Biochemist: What surface does this 75-residue minibinder cover on its target, a bacterial Activator of Hsp90 ATPase homologue 1/2-like C-terminal domain-containing protein?

Target: MKNRTTVERKSERETVVTRTFNAPARIVFEAWTKPELFKKWWVPKSMGMTLVSCEMDVRTGGTYRLVFGQGMAFFGRYTEVTPHSRLVWTNEEGGDDASVTTVTFEEKEGKTLLVVSELYPSKEALDAAGGAAEALVETFQQLDELLVTLGASAGRA

Starting binder: RRLSRREREEAIREAAERFRDGMEERAERFGLPGFDPDNFDPGAMTADDVRRFAQKYKFAALPLALEFLEVLDAQ

In silico complex, binder last:
Amino acid sequence: MKNRTTVERKSERETVVTRTFNAPARIVFEAWTKPELFKKWWVPKSMGMTLVSCEMDVRTGGTYRLVFGQGMAFFGRYTEVTPHSRLVWTNEEGGDDASVTTVTFEEKEGKTLLVVSELYPSKEALDAAGGAAEALVETFQQLDELLVTLGASAGRA
Amino acid sequence: RRLSRREREEAIREAAERFRDGMEERAERFGLPGFDPDNFDPGAMTADDVRRFAQKYKFAALPLALEFLEVLDAQ
Repeated sequence: MKNRTTVERKSERETVVTRTFNAPARIVFEAWTKPELFKKWWVPKSMGMTLVSCEMDVRTGGTYRLVFGQGMAFFGRYTEVTPHSRLVWTNEEGGDDASVTTVTFEEKEGKTLLVVSELYPSKEALDAAGGAAEALVETFQQLDELLVTLGASAGRA
Repeated sequence: RRLSRREREEAIREAAERFRDGMEERAERFGLPGFDPDNFDPGAMTADDVRRFAQKYKFAALPLALEFLEVLDAQ
């Protein structure tokens, strides 16, 4: 079975991106929650840049801040952290158009079904943010590559 | 080597055009239904306008915005 990234506009205010990864939920969750791993895959390589800093306090009520050059940053707060299962955070750089991201991790047979939901405050906010599906397709390929490396290192060699 | 006023204005105009063209391509490619190219005027945007735009549109805009900001911030 081929692993594909799917992108769906579930409602006027919500997009959903789904992909199965060939790694257990614990390992996929670490790639989303450890700054030293997250920074390796989250920025599309086609952008030709990396994060200047990556600060993540991954706990309910904790904050995160992802800094690019030129004063650009993405930042917000985790509203739920359930290890190996669920992350919810706010994307506060959007101001009045701030969205909420939910990531769920469901493990079956050593693989993880990852679902990323982005919920916007209005149809207008979603329309303005647009679908960055190509960017997500690229970054999820990068995540898949990282997970292969982690699986090889974590093997019973 | 310092650019003349005319040369700086031309560099900004050319960068603004690249930003417009790139956003039109991404809107077509990625399906940005809220993006209206007829009401998008990067030539009138300040650096702060460009930053707010990129914060809102995230990776759909970020690479293009960073390129434009390099020209705008070269003052």

Structural biologist: A patch rich in methionines and aromatics, bordered by small helical residues and acidic side chains. All structures and outcomes here are computed predictions, not measurements.

Biochemist: How does methionine in place of the binder's Ala60 affect the favorability of binding?

Structural biologist: Predicted binding is about the same. Met60 gains contact with target Gly131 without evident benefit, so alanine stays.

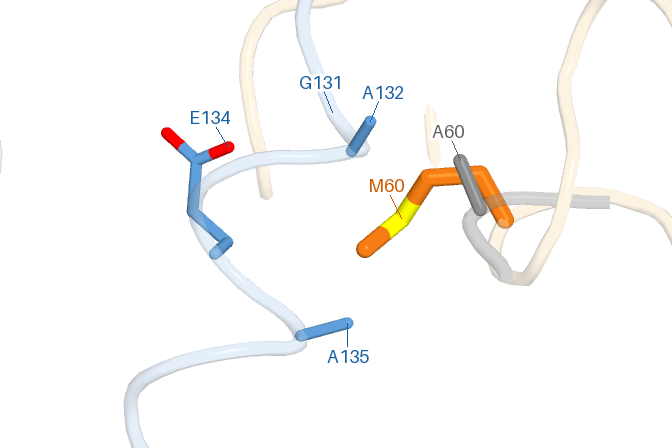
Methionine (orange) replaces Ala60 (gray) near target Gly131, Glu134 and Ala135 (blue). These views use one predicted model apiece and draw its polar contacts as dashes; only those that persist from model to model count as bonds in the text.

Biochemist: Do tyrosines in place of binder Gly31 and Phe68 improve, impair or maintain binding?

Structural biologist: They likely improve it, making this the running best. Tyr31 only grazes target Gly131 and Tyr68 has no lasting target contact, so the contacts don't explain the gain.

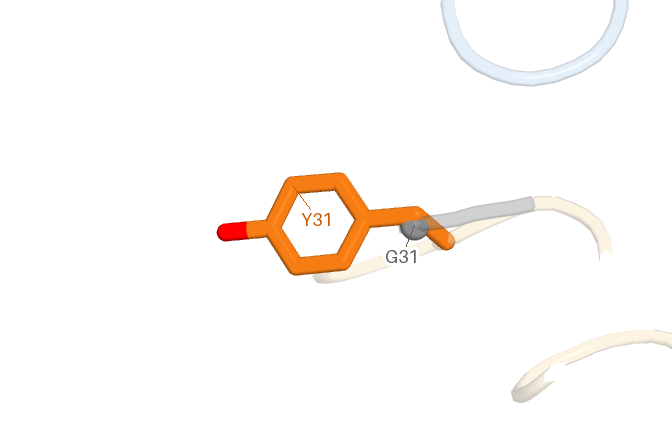
Tyrosine replaces Gly31, with no target residue close enough to show.

Biochemist: What do aspartate in place of Glu67 and leucine in place of Asp73 do to the interaction?

Structural biologist: They are predicted to loosen it, so the pair is dropped. The cause is unclear: position 67 still lacks a steady partner, and 73 still skims target Gln70.

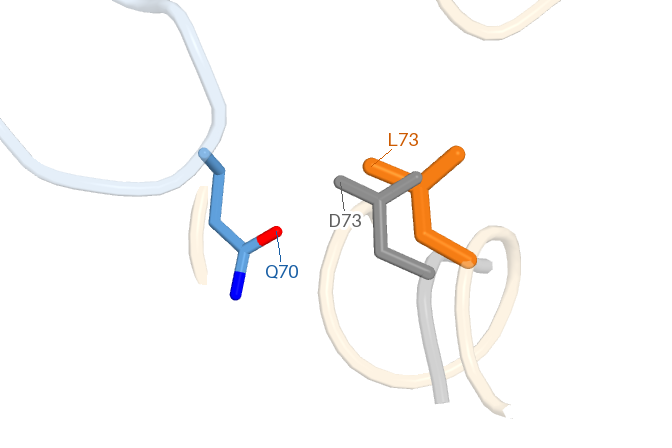
Leucine replaces Asp73 near target Gln70.

Biochemist: True or false: glutamate in place of Arg51 with phenylalanine in place of Lys58 weakens binding.

Structural biologist: True, drastically, in the prediction; no reliable bound arrangement emerges. Arg51 normally hydrogen-bonds to target Gln70's backbone, and Lys58 forms a salt bridge with target Glu93. Neither replacement offers that chemistry.

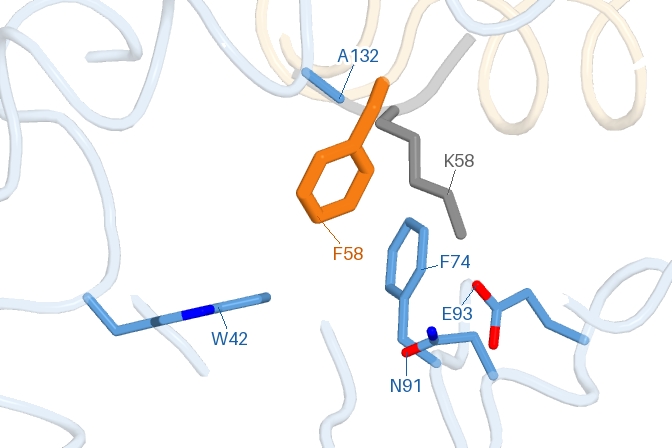
Phenylalanine replaces Lys58 near target Trp42, Phe74 and Glu93.

Biochemist: Is the mutant with lysine in place of Arg51 worth synthesizing for tighter binding?

Structural biologist: Probably not; modelled binding looks unchanged. Lysine preserves the hydrogen bond to target Gln70 and contact with target Met72, suggesting either long, basic side chain serves. Arginine stays.

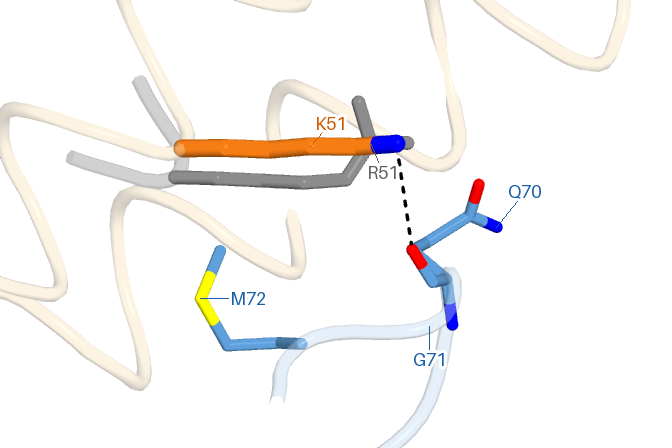
Lysine replaces Arg51 beside target Gln70, Gly71 and Met72.

Biochemist: How does affinity respond to histidine in place of Ala54 and methionine in place of Leu66?

Structural biologist: Predicted affinity falls sharply. Met66 keeps leucine's partners, while His54 adds target Phe74 to its Met72 contact. Binder Gln55 loses its hydrogen bond to target Ala73's backbone, perhaps through crowding.

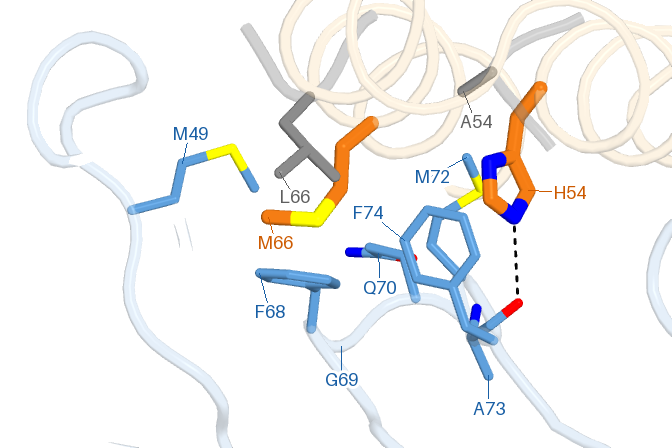
Histidine replaces Ala54 and methionine replaces Leu66 around target Met49, Met72 and Phe74.

Biochemist: Estimate the effect of histidines in place of Leu62 and Leu69.

Structural biologist: They likely impair binding severely, leaving the binder's placement uncertain. Leu62 normally nestles against target Met47, Phe68, Met72 and Phe74, and Leu69 against target Gln70 and Met72. Polar rings probably suit this greasy surface poorly.

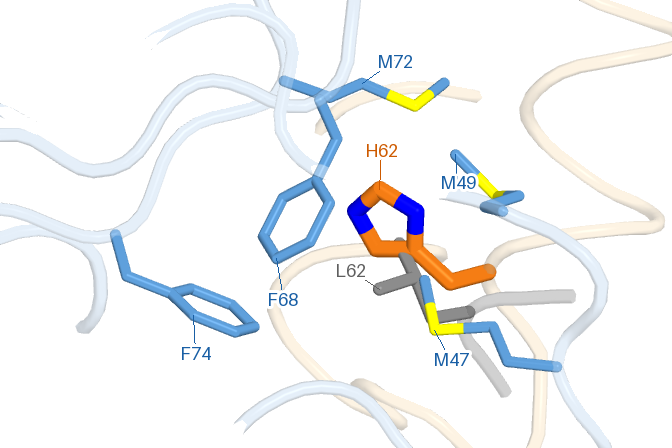
Histidine replaces Leu62 among target Met47, Phe68, Met72 and Phe74.

Biochemist: What does glutamate in place of Lys56 do?

Structural biologist: Nothing notable; the predicted interaction holds. Either residue rests against target Ala128, so charge seems unimportant here. Lysine stays.

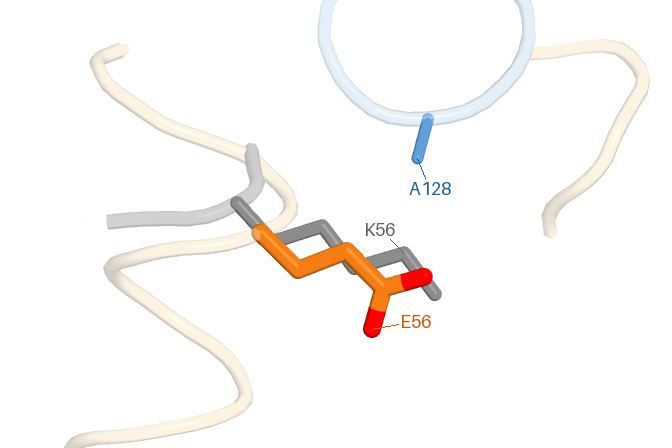
Glutamate replaces Lys56 beside target Ala128.

Biochemist: True or false: the mutant with tryptophan in place of Phe59 binds less tightly than the running best.

Structural biologist: False; it is predicted to bind more tightly and is carried forward. Trp59 retains target Trp42, Pro44, Met47, Phe68 and Ala135, adding Val43 and Met49. The larger ring probably fills this hydrophobic pocket better.

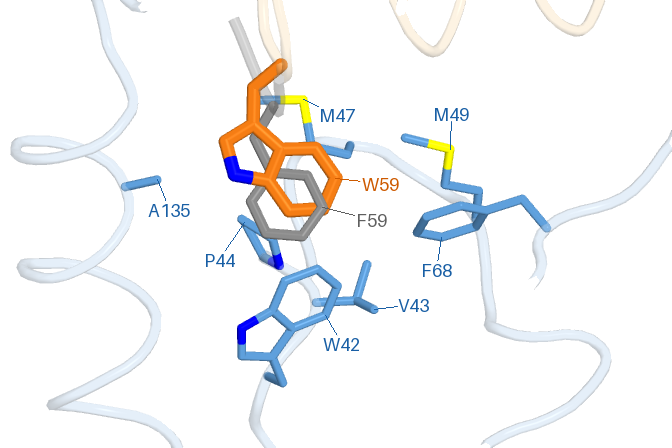
Tryptophan replaces Phe59 among target Trp42, Val43, Met47 and Met49.

Biochemist: Is glutamate in place of Asp21 with leucine in place of Asp73 worth making?

Structural biologist: Likely yes; predicted binding improves, and both are kept. Position 21 has no steady target contact, but Leu73 settles against target Gln70, which aspartate only brushed. That may help, though Leu73 also appears in an earlier losing pair, so credit is uncertain.

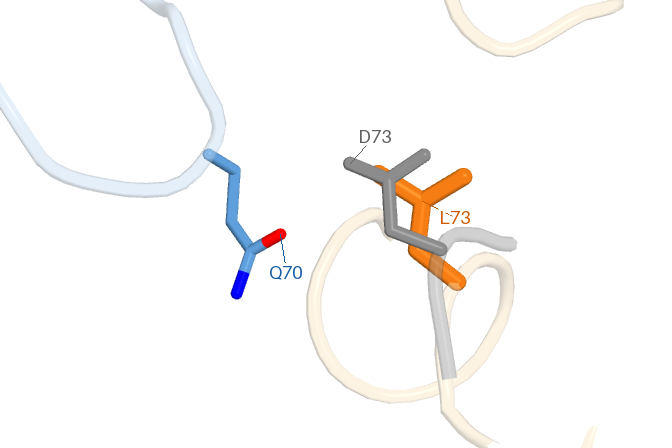
Leucine replaces Asp73 beside target Gln70.

Biochemist: How favorable is binding with tryptophan in place of Tyr57 and threonine in place of Leu62?

Structural biologist: Far less favorable, as modelled. Position 57 keeps target Ala128, but Thr62 loses target Phe68, Met72 and Phe74, retaining only Met49. Threonine is probably too short and polar.

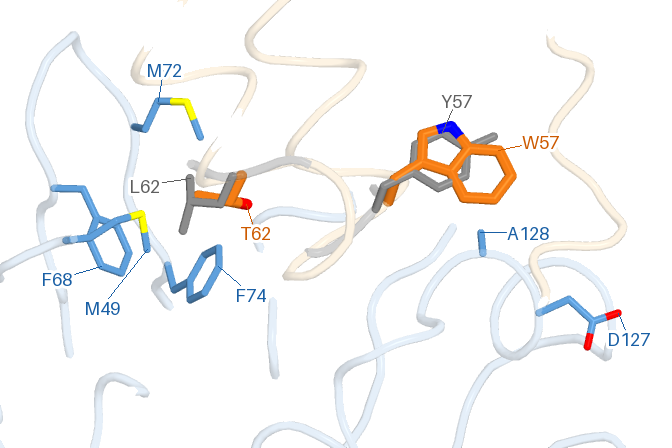
Tryptophan replaces Tyr57 and threonine replaces Leu62 near target Met49, Phe74 and Ala128.

Biochemist: Does phenylalanine in place of Tyr31 improve, impair or maintain binding?

Structural biologist: It likely impairs it. Both rings merely graze target Asp127, but binder Ala54 and Gln55 lose target Met72, and Gln55 loses its hydrogen bond. The hydroxyl may matter indirectly.

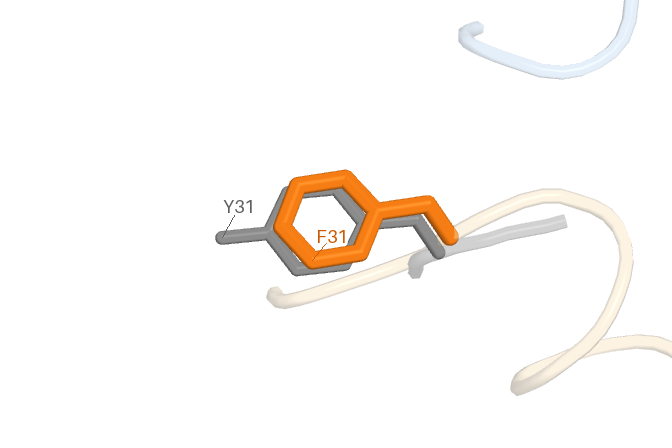
Phenylalanine replaces Tyr31, with no target residue close enough to show.

Biochemist: Say what alanine in place of Pro63 and phenylalanine in place of Leu66 do.

Structural biologist: They greatly loosen the predicted interaction. Ala63 loses target Met47, and Phe66 trades target Phe68 for Gly69 and Gln70. Either change could spoil the hydrophobic fit.

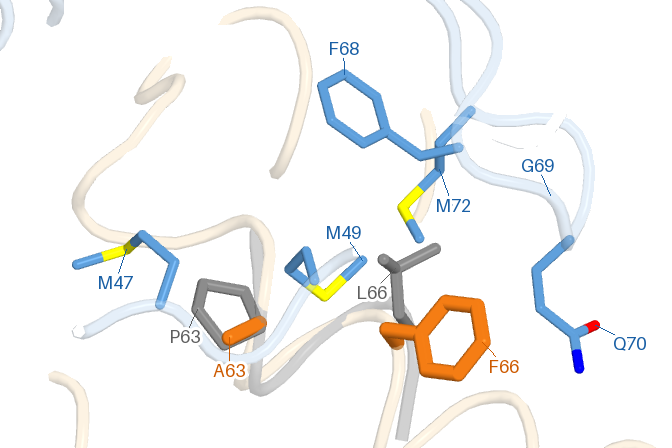
Alanine replaces Pro63 and phenylalanine replaces Leu66 near target Met47, Met49 and Phe68.

Biochemist: True or false: methionine in place of Tyr57 with glutamate in place of Lys58 weakens binding.

Structural biologist: True; computed binding is far weaker. Met57 hardly reaches tyrosine's partner, target Ala128. Glu58 puts a negative charge beside target Glu93, probably turning the salt bridge into repulsion.

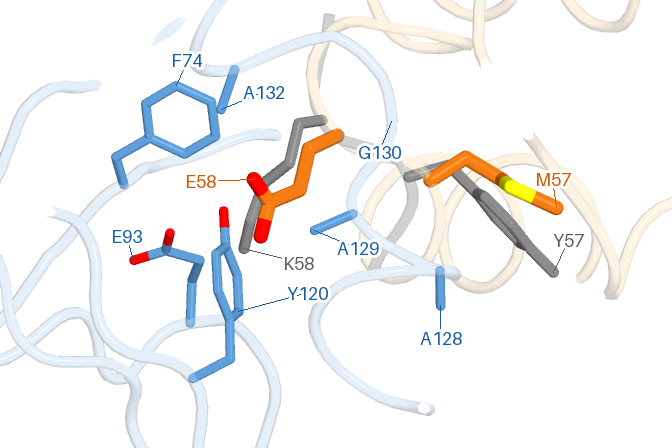
Methionine replaces Tyr57 and glutamate replaces Lys58 near target Glu93 and Ala128.

Biochemist: Is histidine in place of Trp59 with aspartate in place of Ala61 worth synthesizing?

Structural biologist: No; expected binding is much worse, with no trustworthy docking. Histidine probably underfills tryptophan's pocket. Ala61 has no steady target contact, but a charge there could also hurt.

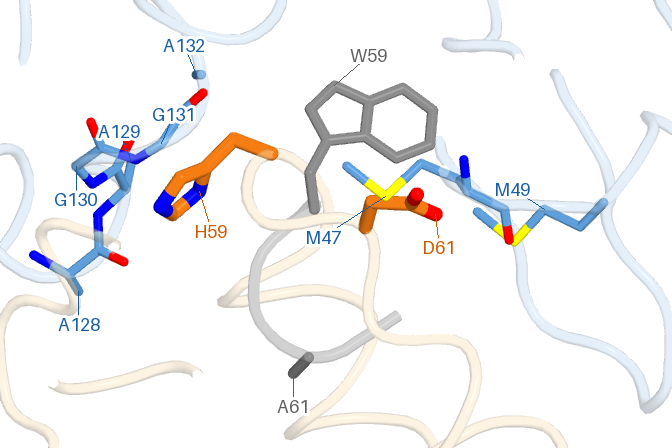
Histidine replaces Trp59 and aspartate replaces Ala61, overlaid on the earlier pose near target Met47, Met49 and Gly131.

Biochemist: How does lysine in place of Pro33 affect affinity?

Structural biologist: Predicted affinity goes down. Lys33 keeps contact with target Asp127 and adds a backbone hydrogen bond to it, but approaches target Arg9. Repulsion or lost loop rigidity may outweigh that bond.

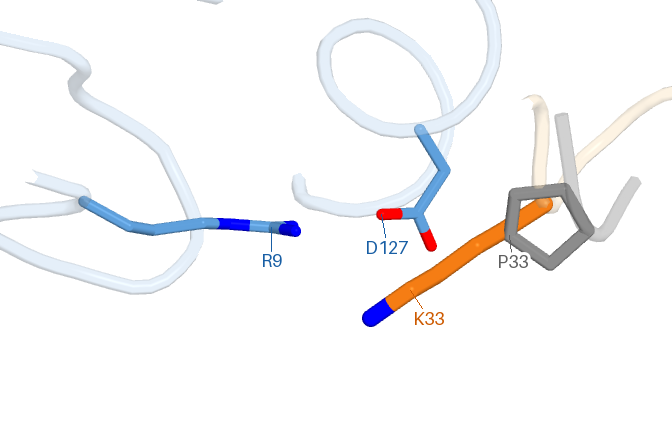
Lysine replaces Pro33 near target Arg9 and Asp127.

Biochemist: What is your estimate for leucine in place of Gln55 and serine in place of Leu66?

Structural biologist: They likely impair binding. Leu55 loses target Met72 and the hydrogen bond to target Ala73. Little Ser66 loses target Phe68 and only skims Met49 and Met72. Either could be responsible.

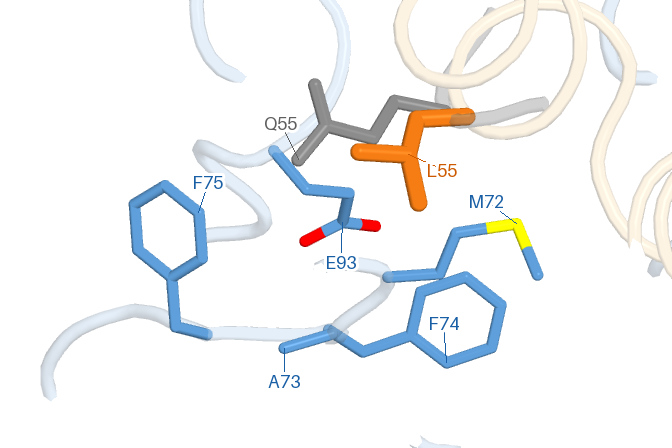
Leucine replaces Gln55 near target Ala73, Phe74 and Glu93.

Biochemist: What do serine in place of Phe30 and isoleucine in place of Leu62 do?

Structural biologist: They greatly loosen the modelled interaction. Ser30 gives up target Met47 and Gly131, while Ile62 loses target Phe68 and Met72, suggesting shape matters alongside hydrophobicity.

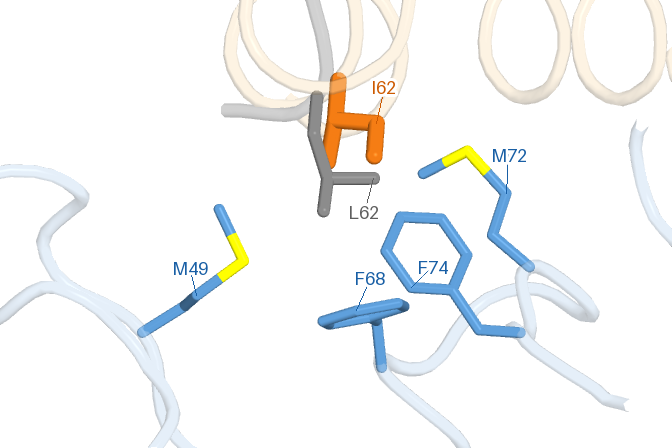
Isoleucine replaces Leu62 near target Met49, Phe68, Met72 and Phe74.

Biochemist: True or false: tyrosine in place of Leu32 weakens binding.

Structural biologist: True, in the prediction. Tyr32 leans on target Gly130, which leucine only brushed, but binder Phe30 loses target Gly131. The bulkier ring may disturb the binder's loop.

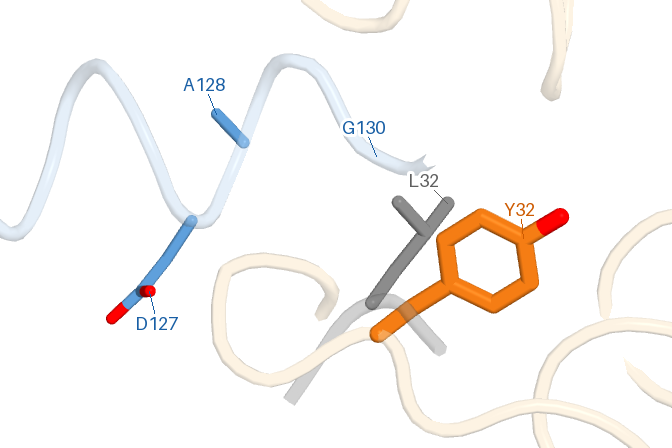
Tyrosine replaces Leu32 near target Asp127, Ala128 and Gly130.

Biochemist: Which design is best overall?

Structural biologist: The one carrying Glu21, Tyr31, Trp59, Tyr68 and Leu73, predicted to bind far better than the start: RRLSRREREEAIREAAERFREGMEERAERFYLPGFDPDNFDPGAMTADDVRRFAQKYKWAALPLALEYLEVLLAQ

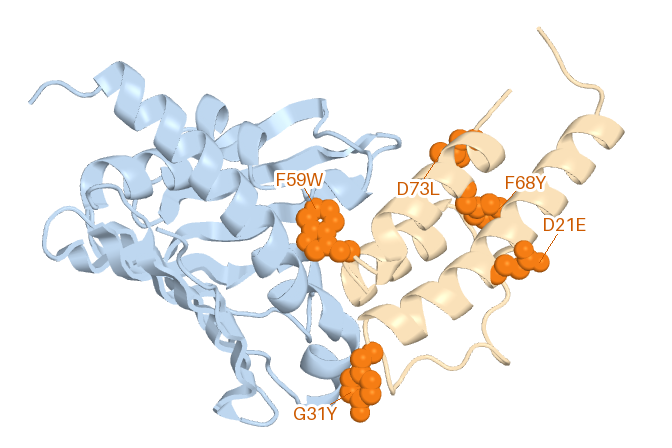
The final complex shows the target in pale blue, the binder in pale orange and changed side chains as orange spheres.

Biochemist: What does this target want from a binder?

Structural biologist: The predictions favor a closely fitted hydrophobic center: tryptophan at binder position 59 in the pocket around target Trp42 and Met47, and leucines at 62 and 66 against target Met49, Phe68 and Met72. Binder Phe30, Pro63 and a small Ala54 appear to support it.

Around that, they favor a positive charge at 58 facing target Glu93, arginine or lysine at 51 bonding to target Gln70's backbone, and glutamine at 55 bonding to target Ala73's backbone. Much of this rests on paired changes, so individual contributions remain uncertain.

They disfavor polar, shortened or reshaped side chains at 62 and 66, like charges near target Glu93 or Arg9, and disturbing the binder's Tyr31, Leu32 and Pro33 loop.